# Binding a helix and a strand on a YCII-related protein

This site on the YCII-related domain-containing protein of Chitinophaga terrae posed a mixed chemical problem. A helix presented a tryptophan among glutamates, and a nearby strand offered both backbone groups and nonpolar side chains. An antibody Fv had to cover the greasy surfaces while compensating polar groups for the water they lost.

Target sequence: MGPVDYNSLHHAMVFFERLKENDKRREAFYSCLEQRGKVCLRGNAQNNACEFILFFVSDHSELWELIEQDPGIQSGYCRLTDAYPVLLTATRQTASPSAIK

Starting Fv: VH: DVQLQESGPSLVKPSQTLSLTCSVTGDSFRSDFWSWIRKFPGNRLEYMGFVVYGGIANYNPSLKSRISITRDTSKNQYYLDLNSVTTEDTATYYCANYDLEYWGQGTLVTVSA VL: DIVLTQSPATLSVTPGNSVSLSCRASQSVSQYLHWYQQKSHESPRLLIKYADTLESGIPSRFSGSGSGTDFTLSINSVETEDFGMYFCQQRKRMPRTFGGGTKLEIK

The two are predicted to dock like this:
């Protein structure tokens, strides 16, 4: 048994607050991450107060590198409010990369 | 109305793990992220990383193989573990909130045989 | 890492005079630059946020300016309680980094 890897991660649910309207650079950014298998799903609360994104990454450092590249974060259009390492309960399907739409 | 207090040993031997606790009092623990910063002899400050309420941490890349920042939401505490320390890790350690507005008093940790 | 270079390293001043402290970044940090004061045996105290925004409770004799790579902290009519260390800190990119500090001391 090797030492505990303090930085290891798998799925992380990340929450954002929307401060301004999205721009198309952010949509392209997340489409790319979905194709690379780094983002499994995205959603918004219906009241516009909260966006959530499920990431699949190898460690905390990879997660933050991706978040820092988010055009919405860089431009101040959104703000990260929380993030959780999560365990997924499979129901009917597993996420896999696919063509857009 | 937020207070932070560092606690832990003031002396750690080389190769051991430096472990510190930050206790947060006040009503901001859930609504903020919590950082560790250290000040070396000679007044050099280094930002070590932070943890969000949900438990995800962000680490200074220079430390990422040795550092762990965690929290216990039931105790309003967050923790620093720095393993494999050397005398170069001798510093005053501070806990602070994410925006570095509220700082603990600092605790000097000396790494010495 | 973004390196912040503060100058001068030490600044001696007679109370009542005004001073300016410089912080230069190795690459642009836009306005993501904060200023801190640290007196002997105390924790750092936030003075200025985002290059020019005075933190609540900080005397108006403190002000900040600059954008990009060149930043200035100004203290108008230095008071005896102002002596100590001053640090700039960038938060444009991780890791967040601090300057090496300027010591403000009595002449």
């Amino acid at each position: 048994m090797g030492p505990v890897d303090y930085n290891s991660l798998h799925h992380a649910m990340v929450f954002f607050e929307r401060l301004k309207e999205n721009d198309k650079r952010r949509e392209a950014f997340y489409s790319c991450l979905e194709q690379r298998g780094k983002v499994c799903l995205r959603g918004n609360a219906q009241n516009n107060a909260c966006e959530f994104i499920l990431f699949f990454v190898s460690d905390h450092s990879e997660l933050w590198e991706l978040i820092e590249q988010d055009p919405g974060i860089q431009s101040g259009y959104c703000r990260l409010t929380d993030a959780y390492p999560v365990l997924l309960t499979a129901t009917r399907q597993t996420a896999s990369p696919s063509a857009i739409k | 109305d937020v207070q932070l207090q560092e606690s832990g040993p003031s002396l750690v031997k080389p190769s051991q793990t430096l472990s510190l606790t930050c206790s947060v009092t006040g009503d901001s623990f859930r609504s903020d992220f919590w950082s560790w910063i250290r000040k070396f002899p000679g007044n050099r400050l280094e930002y070590m990383g932070f943890v969000v309420y949900g438990g995800i941490a962000n680490y200074n890349p220079s430390l990422k193989s040795r550092i762990s920042i965690t929290r216990d939401t039931s105790k309003n505490q967050y923790y620093l573990d720095l393993n494999s320390v050397t005398t170069e890790d001798t510093a005053t350690y501070y806990c602070a909130n994410y925006d570095l507005e509220y700082w603990g008093q600092g605790t000097l940790v000396t790494v010495s045989a | 890492d973004i390196v912040l270079t503060q100058s001068p390293a030490t600044l001696s001043v007679t109370p009542g005079n005004s001073v300016s402290l410089s912080c230069r970044a190795s690459q642009s940090v836009s306005q993501y630059l904060h200023w801190y004061q640290q007196k002997s045996h105390e924790s750092p105290r936030l003075l200025i946020k985002y290059a020019d925004t005075l933190e609540s409770g900080i005397p108006s004799r403190f002000s900040g300016s600059g954008s990009g790579t060149d930043f200035t902290l100004s203290i108008n009519s230095v008071e005896t309680e102002d002596f100590g260390m001053y640090f700039c800190q960038q938060r444009k990119r991780m890791p967040r980094t601090f300057g090496g500090g300027t010591k403000l001391e009595i002449k």

All structures and binding effects here were computed, not measured. Numbering is sequential along each chain. Binder residues carry VH or VL, and unprefixed residues belong to the target. Each mutant was compared with the parent sequence, the best design up to that point.

## The VH loops around Trp64

Initially, VH Phe50, Val52, Ile56 and Asn58 surrounded the target's Trp64. Along the strand, VH Phe33 lay against Leu80 and Thr81, and VH Gly54 made a backbone hydrogen bond to Asp82.

The VH Phe50Asn, Asn58Ile and Tyr59Leu substitutions greatly reduced predicted affinity. No reliable complex emerged. Removing an aromatic partner of Trp64 may have contributed, but the edits were not separated.

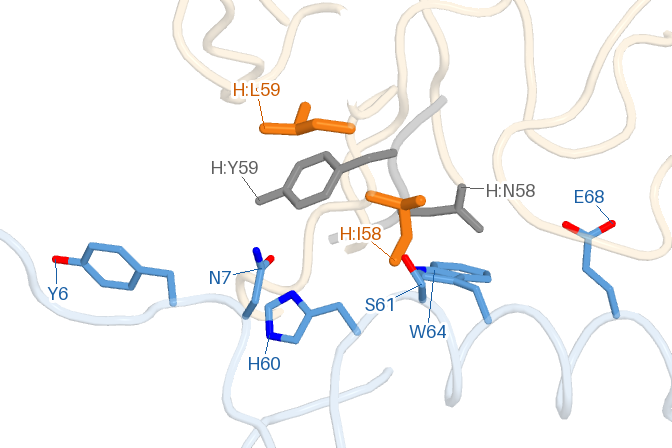
VH Asn58Ile and Tyr59Leu are shown with target Tyr6, His60 and Trp64, with old side chains gray, new ones orange and target residues blue. Here and below, any dashes link polar atoms that lie close in one sampled model; the text follows the consensus of the predictions, so the two can differ.

Next came VH Ile56Val and Asn58Tyr with VL Gln31Asn and Tyr32Leu: this mutant was predicted to bind tighter, and it became the parent sequence. The Fv shifted. VH Val56 gave up Leu9 and Leu63 for His60, VH Tyr58 met Ser61 instead of Trp64, and VL Leu32 settled against Gln74, which VL Asn31 grazed. New hydrogen bonds joined the VH Tyr53 backbone to Asp82 and VH Tyr98 to Glu68, suggesting a better overall fit.

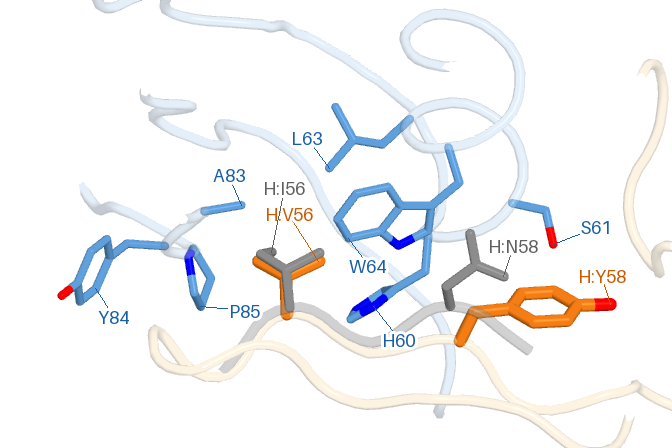
VH Ile56Val and Asn58Tyr are shown with target His60, Ser61 and Trp64.

The binder bearing VH Phe33His and Tyr58Ser with VL Lys92Thr was modelled to engage far less tightly. Its placement was uncertain. The replaced side chains had covered Leu80, Thr81, Ser61 and Gln69, and smaller or more polar ones probably did so poorly.

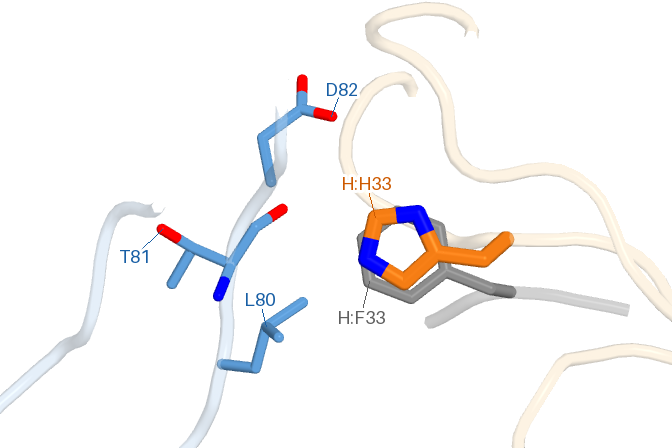
VH Phe33His is shown with target Leu80, Thr81 and Asp82.

## Asp82 and the helix glutamates

Per the model, VH Tyr53Leu and Tyr98Phe with VL Arg91Asn and Arg93Lys sharply lowered affinity. VH Leu53 kept the backbone bond to Asp82, but VH Phe98 lacked the hydroxyl that had bonded to Glu68. In a shifted pose, VL Asn91 left Glu68 and VL Lys93 lost the salt bridge to Glu65. Poorer pairing with these carboxylates was a likely cost.

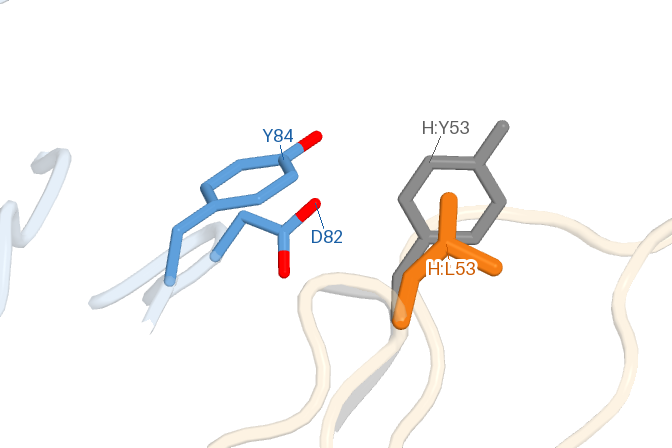
VH Tyr53Leu is shown with target Asp82 and Tyr84.

The interaction made by VH Tyr53Ser and Gly55Arg with VL Arg91His and Arg93Lys lost much of its computed strength. No dependable pose remained to explain this, although the arginines facing Glu68 and Glu65 had again been replaced.

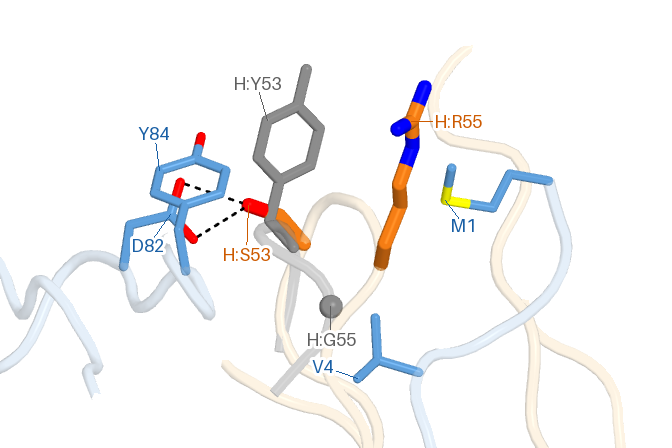
VH Gly55Arg and Tyr53Ser are shown with target Met1, Val4, Asp82 and Tyr84.

With VH Gly54Asn and Tyr98Trp and VL Tyr50Glu installed, the Fv was expected to be a far inferior binder. VH Asn54 bonded to the Ala83 backbone, but backbone bonds to Asp82 disappeared. VH Trp98 touched Glu68 without hydrogen bonding to it. VL Glu50 still met Gln74, though its charge may have been unwelcome near an acidic helix.

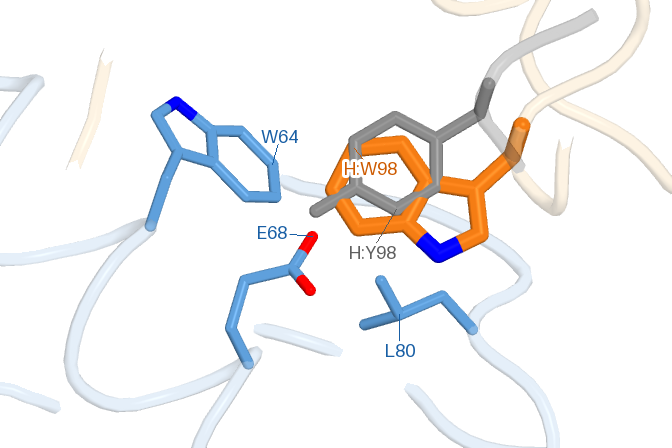
VH Tyr98Trp is shown with target Trp64, Glu68 and Leu80.

The VH Val56Ile and Tyr58Asn and VL Asn31Gln substitutions, all returns to starting residues, reduced predicted affinity. VH Ile56 regained Leu9 and Leu63, and VH Asn58 regained Trp64. However, the pose moved and the hydrogen bonds from VH Tyr53 and Tyr98 vanished. VL Leu32 lost Gln74, so it apparently could not hold the parent's arrangement alone.

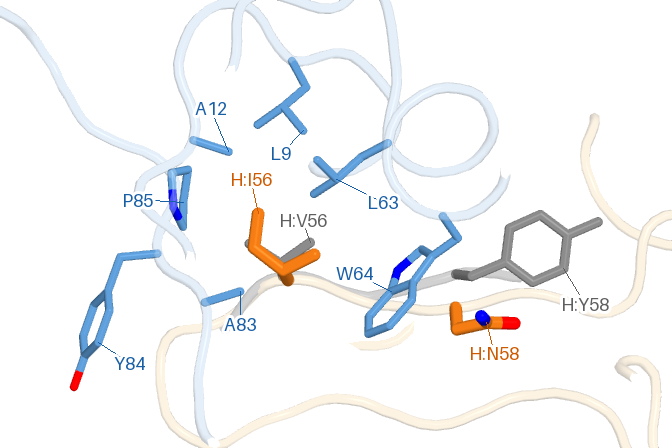
VH Val56Ile and Tyr58Asn are shown with target Leu9, Leu63 and Trp64.

Then came VH Tyr53Thr and Ala57Ile with VL Arg93Asp: this mutant was predicted to bind much more weakly. VH Ile57 added packing against Tyr6 and His60, but VH Thr53 only brushed Asp82. VL Asp93 lost the bridge to Glu65, which probably repelled the new negative charge, and neighbouring VL Met94 lost its backbone bond to that glutamate.

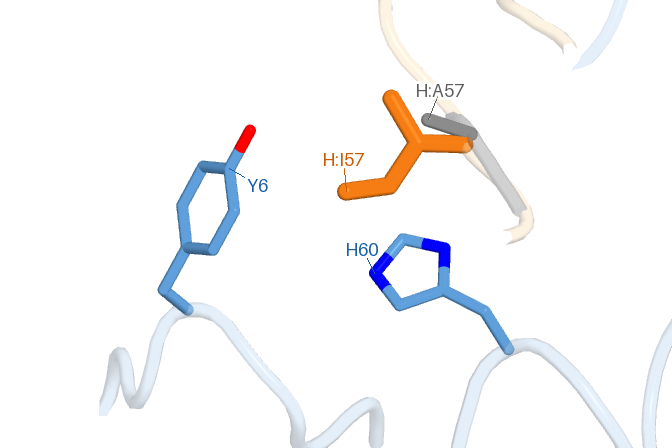
VH Ala57Ile is shown with target Tyr6 and His60.

The binder bearing VH Phe50Arg and Tyr53Ser with VL Tyr50Phe was computed to engage far less tightly. VH Arg50 stayed against Trp64 and formed a salt bridge to Glu68, and VH Ser53 hydrogen bonded to Asp82. Meanwhile VL Arg91 left Glu68 and VL Phe50 scarcely reached Gln74. The new bridge perhaps failed to repay the cost of burying a charge beside tryptophan.

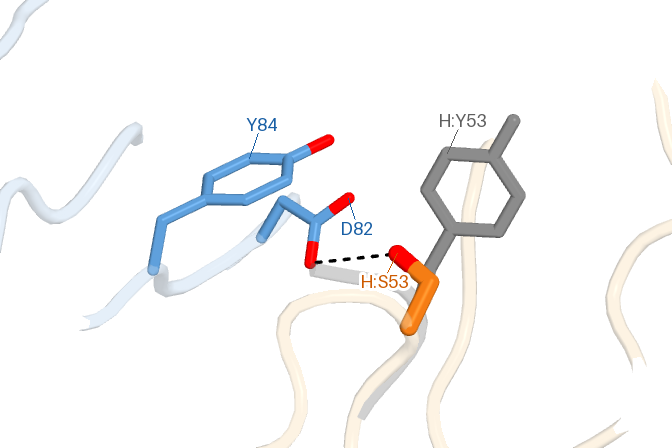
VH Tyr53Ser is shown with target Asp82 and Tyr84.

## The CDR-H2 turn and the CDR-L3 arginines

According to the model, VH Gly55Ser with VL Arg91Lys and Arg93Ile greatly lowered affinity. The complex could not be placed reliably. Isoleucine cannot form the former salt bridge to Glu65, which offered one possible reason.

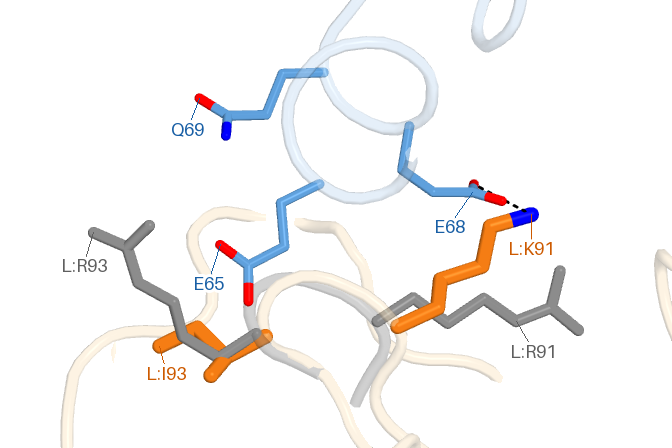
VL Arg91Lys and Arg93Ile are shown with target Glu65, Glu68 and Gln69.

The interaction made by VH Gly54Pro with VL Tyr50Gln and Arg96Tyr lost a great deal of predicted strength. Its geometry was unresolved. Proline lacks the amide hydrogen that glycine may have donated to Asp82, and tyrosine lacks the charge that had paired with Glu68.

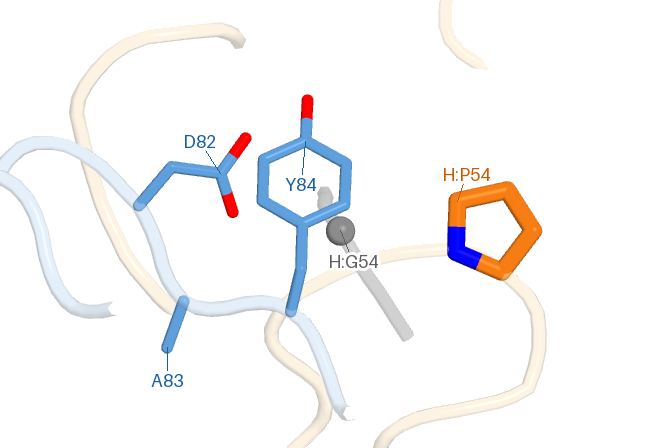
VH Gly54Pro is overlaid on the parent's pose with target Asp82, Ala83 and Tyr84.

With VH Gly54Phe and Gly55Glu and VL Arg96Ser installed, the Fv was expected to be a much poorer binder. No trustworthy pose was found. Replacing both glycines may have strained the turn, and the arginine bridging to Glu68 was also gone.

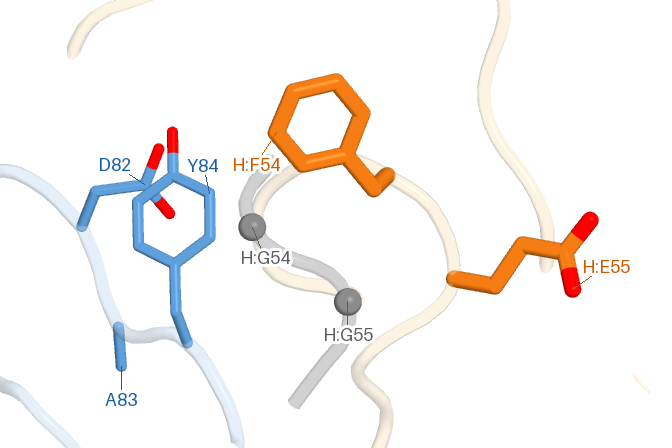
VH Gly54Phe and Gly55Glu are overlaid on the parent's pose with target Asp82, Ala83 and Tyr84.

## The strand from Arg79 to Pro85

The VH Phe50Ile and Gly54Ser and VL Asn31Phe substitutions strongly reduced predicted affinity. VH Ser54 kept the backbone bond to Asp82 and added hydrogen bonds to Asp82 and Ala83, while VL Phe31 merely skimmed Gln74. VH Ile50 still touched Trp64, but VH Val56 and Ala57 lost their hold on that residue, which may have outweighed the gains.

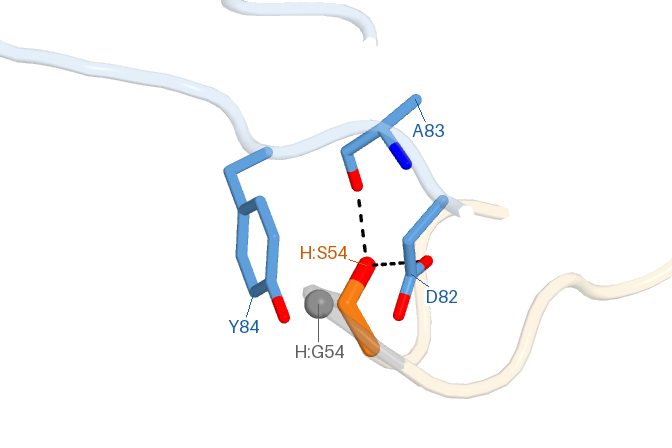
VH Gly54Ser is shown with target Asp82, Ala83 and Tyr84.

Next came VH Gly54Ser, Val56Ile and Tyr58Asn with VL Asn31Gln: this mutant was computed to bind more weakly. VH Ser54 reached Ala83 and Tyr84, and VH Asn58 bonded to Ser61. Yet VH Ile56 missed Trp64, and VH Tyr53 and Ala57 lost backbone bonds to the target's Asp82 and Trp64, respectively. Serine thus did not rescue the reversions tried earlier.

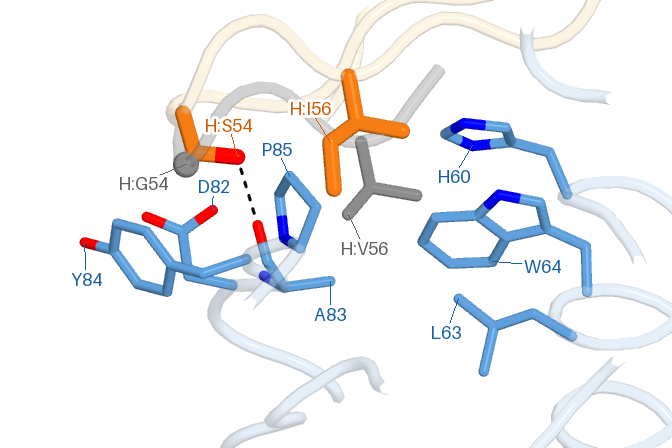
VH Val56Ile and Gly54Ser are shown with target His60, Trp64, Asp82 and Tyr84.

The binder bearing VH Arg30Asn, Tyr53Pro and Val56Met was modelled to engage more tightly, and it became the parent sequence. The long, flexible VH Met56 kept valine's contacts and extended to Leu9. VH Pro53 rested on Asp82 without the former backbone bond, and VH position 30 still made no lasting contact. VH Ser31 gained a backbone bond to Arg79. VH Phe33 and Tyr58 closed onto the target's Trp64, plausibly offsetting the bond that VH Ala57 lost there.

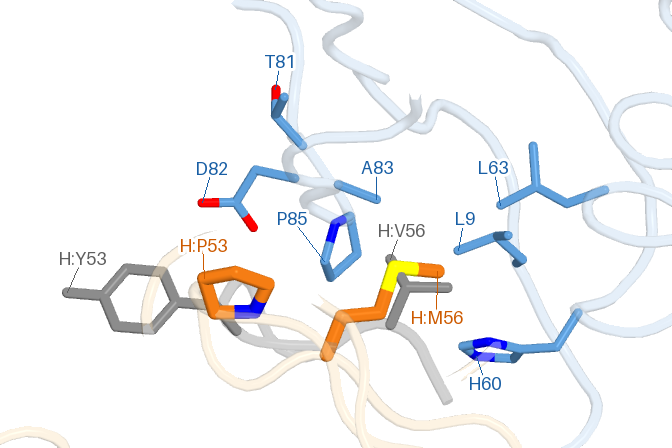
VH Val56Met and Tyr53Pro are shown with target Leu9, His60, Asp82 and Pro85.

Per the model, VH Gly54Ser and Ala57Thr with VL Lys92Asn boosted affinity, and these edits were carried forward. VH Ser54 retained the backbone bond, added hydrogen bonds to Asp82 and the Ala83 backbone, and leaned on Tyr84. VL Asn92 replaced packing against Gln69 with a hydrogen bond. VH Thr57, like alanine, hardly reached His60, and VH Met56 withdrew from His60 and Trp64. The added polar contacts probably helped, though no edit was isolated.

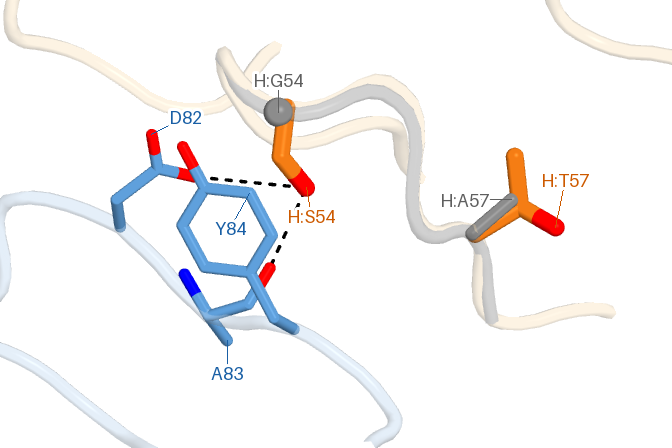
VH Gly54Ser and Ala57Thr are shown with target Asp82, Ala83 and Tyr84.

## The whole interface

That mutant was the best overall, with far better predicted binding than the start. It carried VH Arg30Asn, Tyr53Pro, Gly54Ser, Ile56Met, Ala57Thr and Asn58Tyr, plus VL Gln31Asn, Tyr32Leu and Lys92Asn.

Final Fv: VH: DVQLQESGPSLVKPSQTLSLTCSVTGDSFNSDFWSWIRKFPGNRLEYMGFVVPSGMTYYNPSLKSRISITRDTSKNQYYLDLNSVTTEDTATYYCANYDLEYWGQGTLVTVSA VL: DIVLTQSPATLSVTPGNSVSLSCRASQSVSNLLHWYQQKSHESPRLLIKYADTLESGIPSRFSGSGSGTDFTLSINSVETEDFGMYFCQQRNRMPRTFGGGTKLEIK

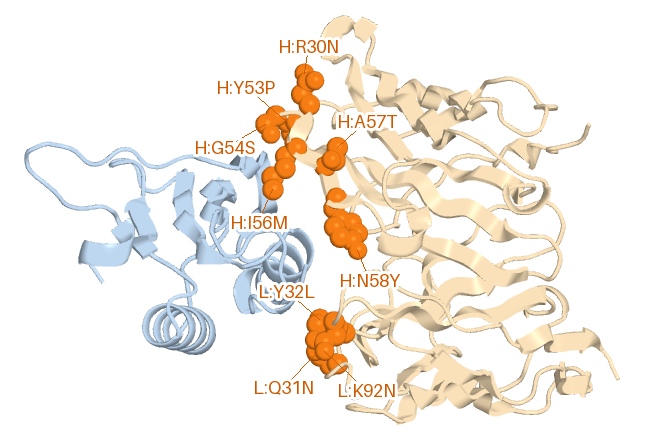
The final complex shows the target in pale blue, the binder in pale orange and side chains changed from the start as orange spheres.

Because edits came in groups, preferences at single positions remained inferences. On the helical face, the predictions favored aromatic rings at VH 33, 50 and 58 around Trp64. They favored arginines at VL 91, 93 and 96 opposite Glu65 and Glu68, with the VH Tyr98 hydroxyl also serving Glu68. An amide at VL 92 suited Gln69, while VL Leu32 and Tyr50 covered the target's Gln74.

Along the strand, they favored proline at VH 53, a small hydrogen-bonding side chain at VH 54, glycine at VH 55 and a flexible nonpolar side chain at VH 56. VH Ser54 also appeared in weaker mutants, so its bonds alone were not enough.

The predictions disfavored combinations that removed a CDR-L3 arginine, replaced VH Phe33, Phe50, Gly55 or Tyr98 or VL Tyr50, or put a bulky or rigid residue at VH 54. They favored adding strand contacts while keeping Trp64 covered and its neighbouring glutamates paired.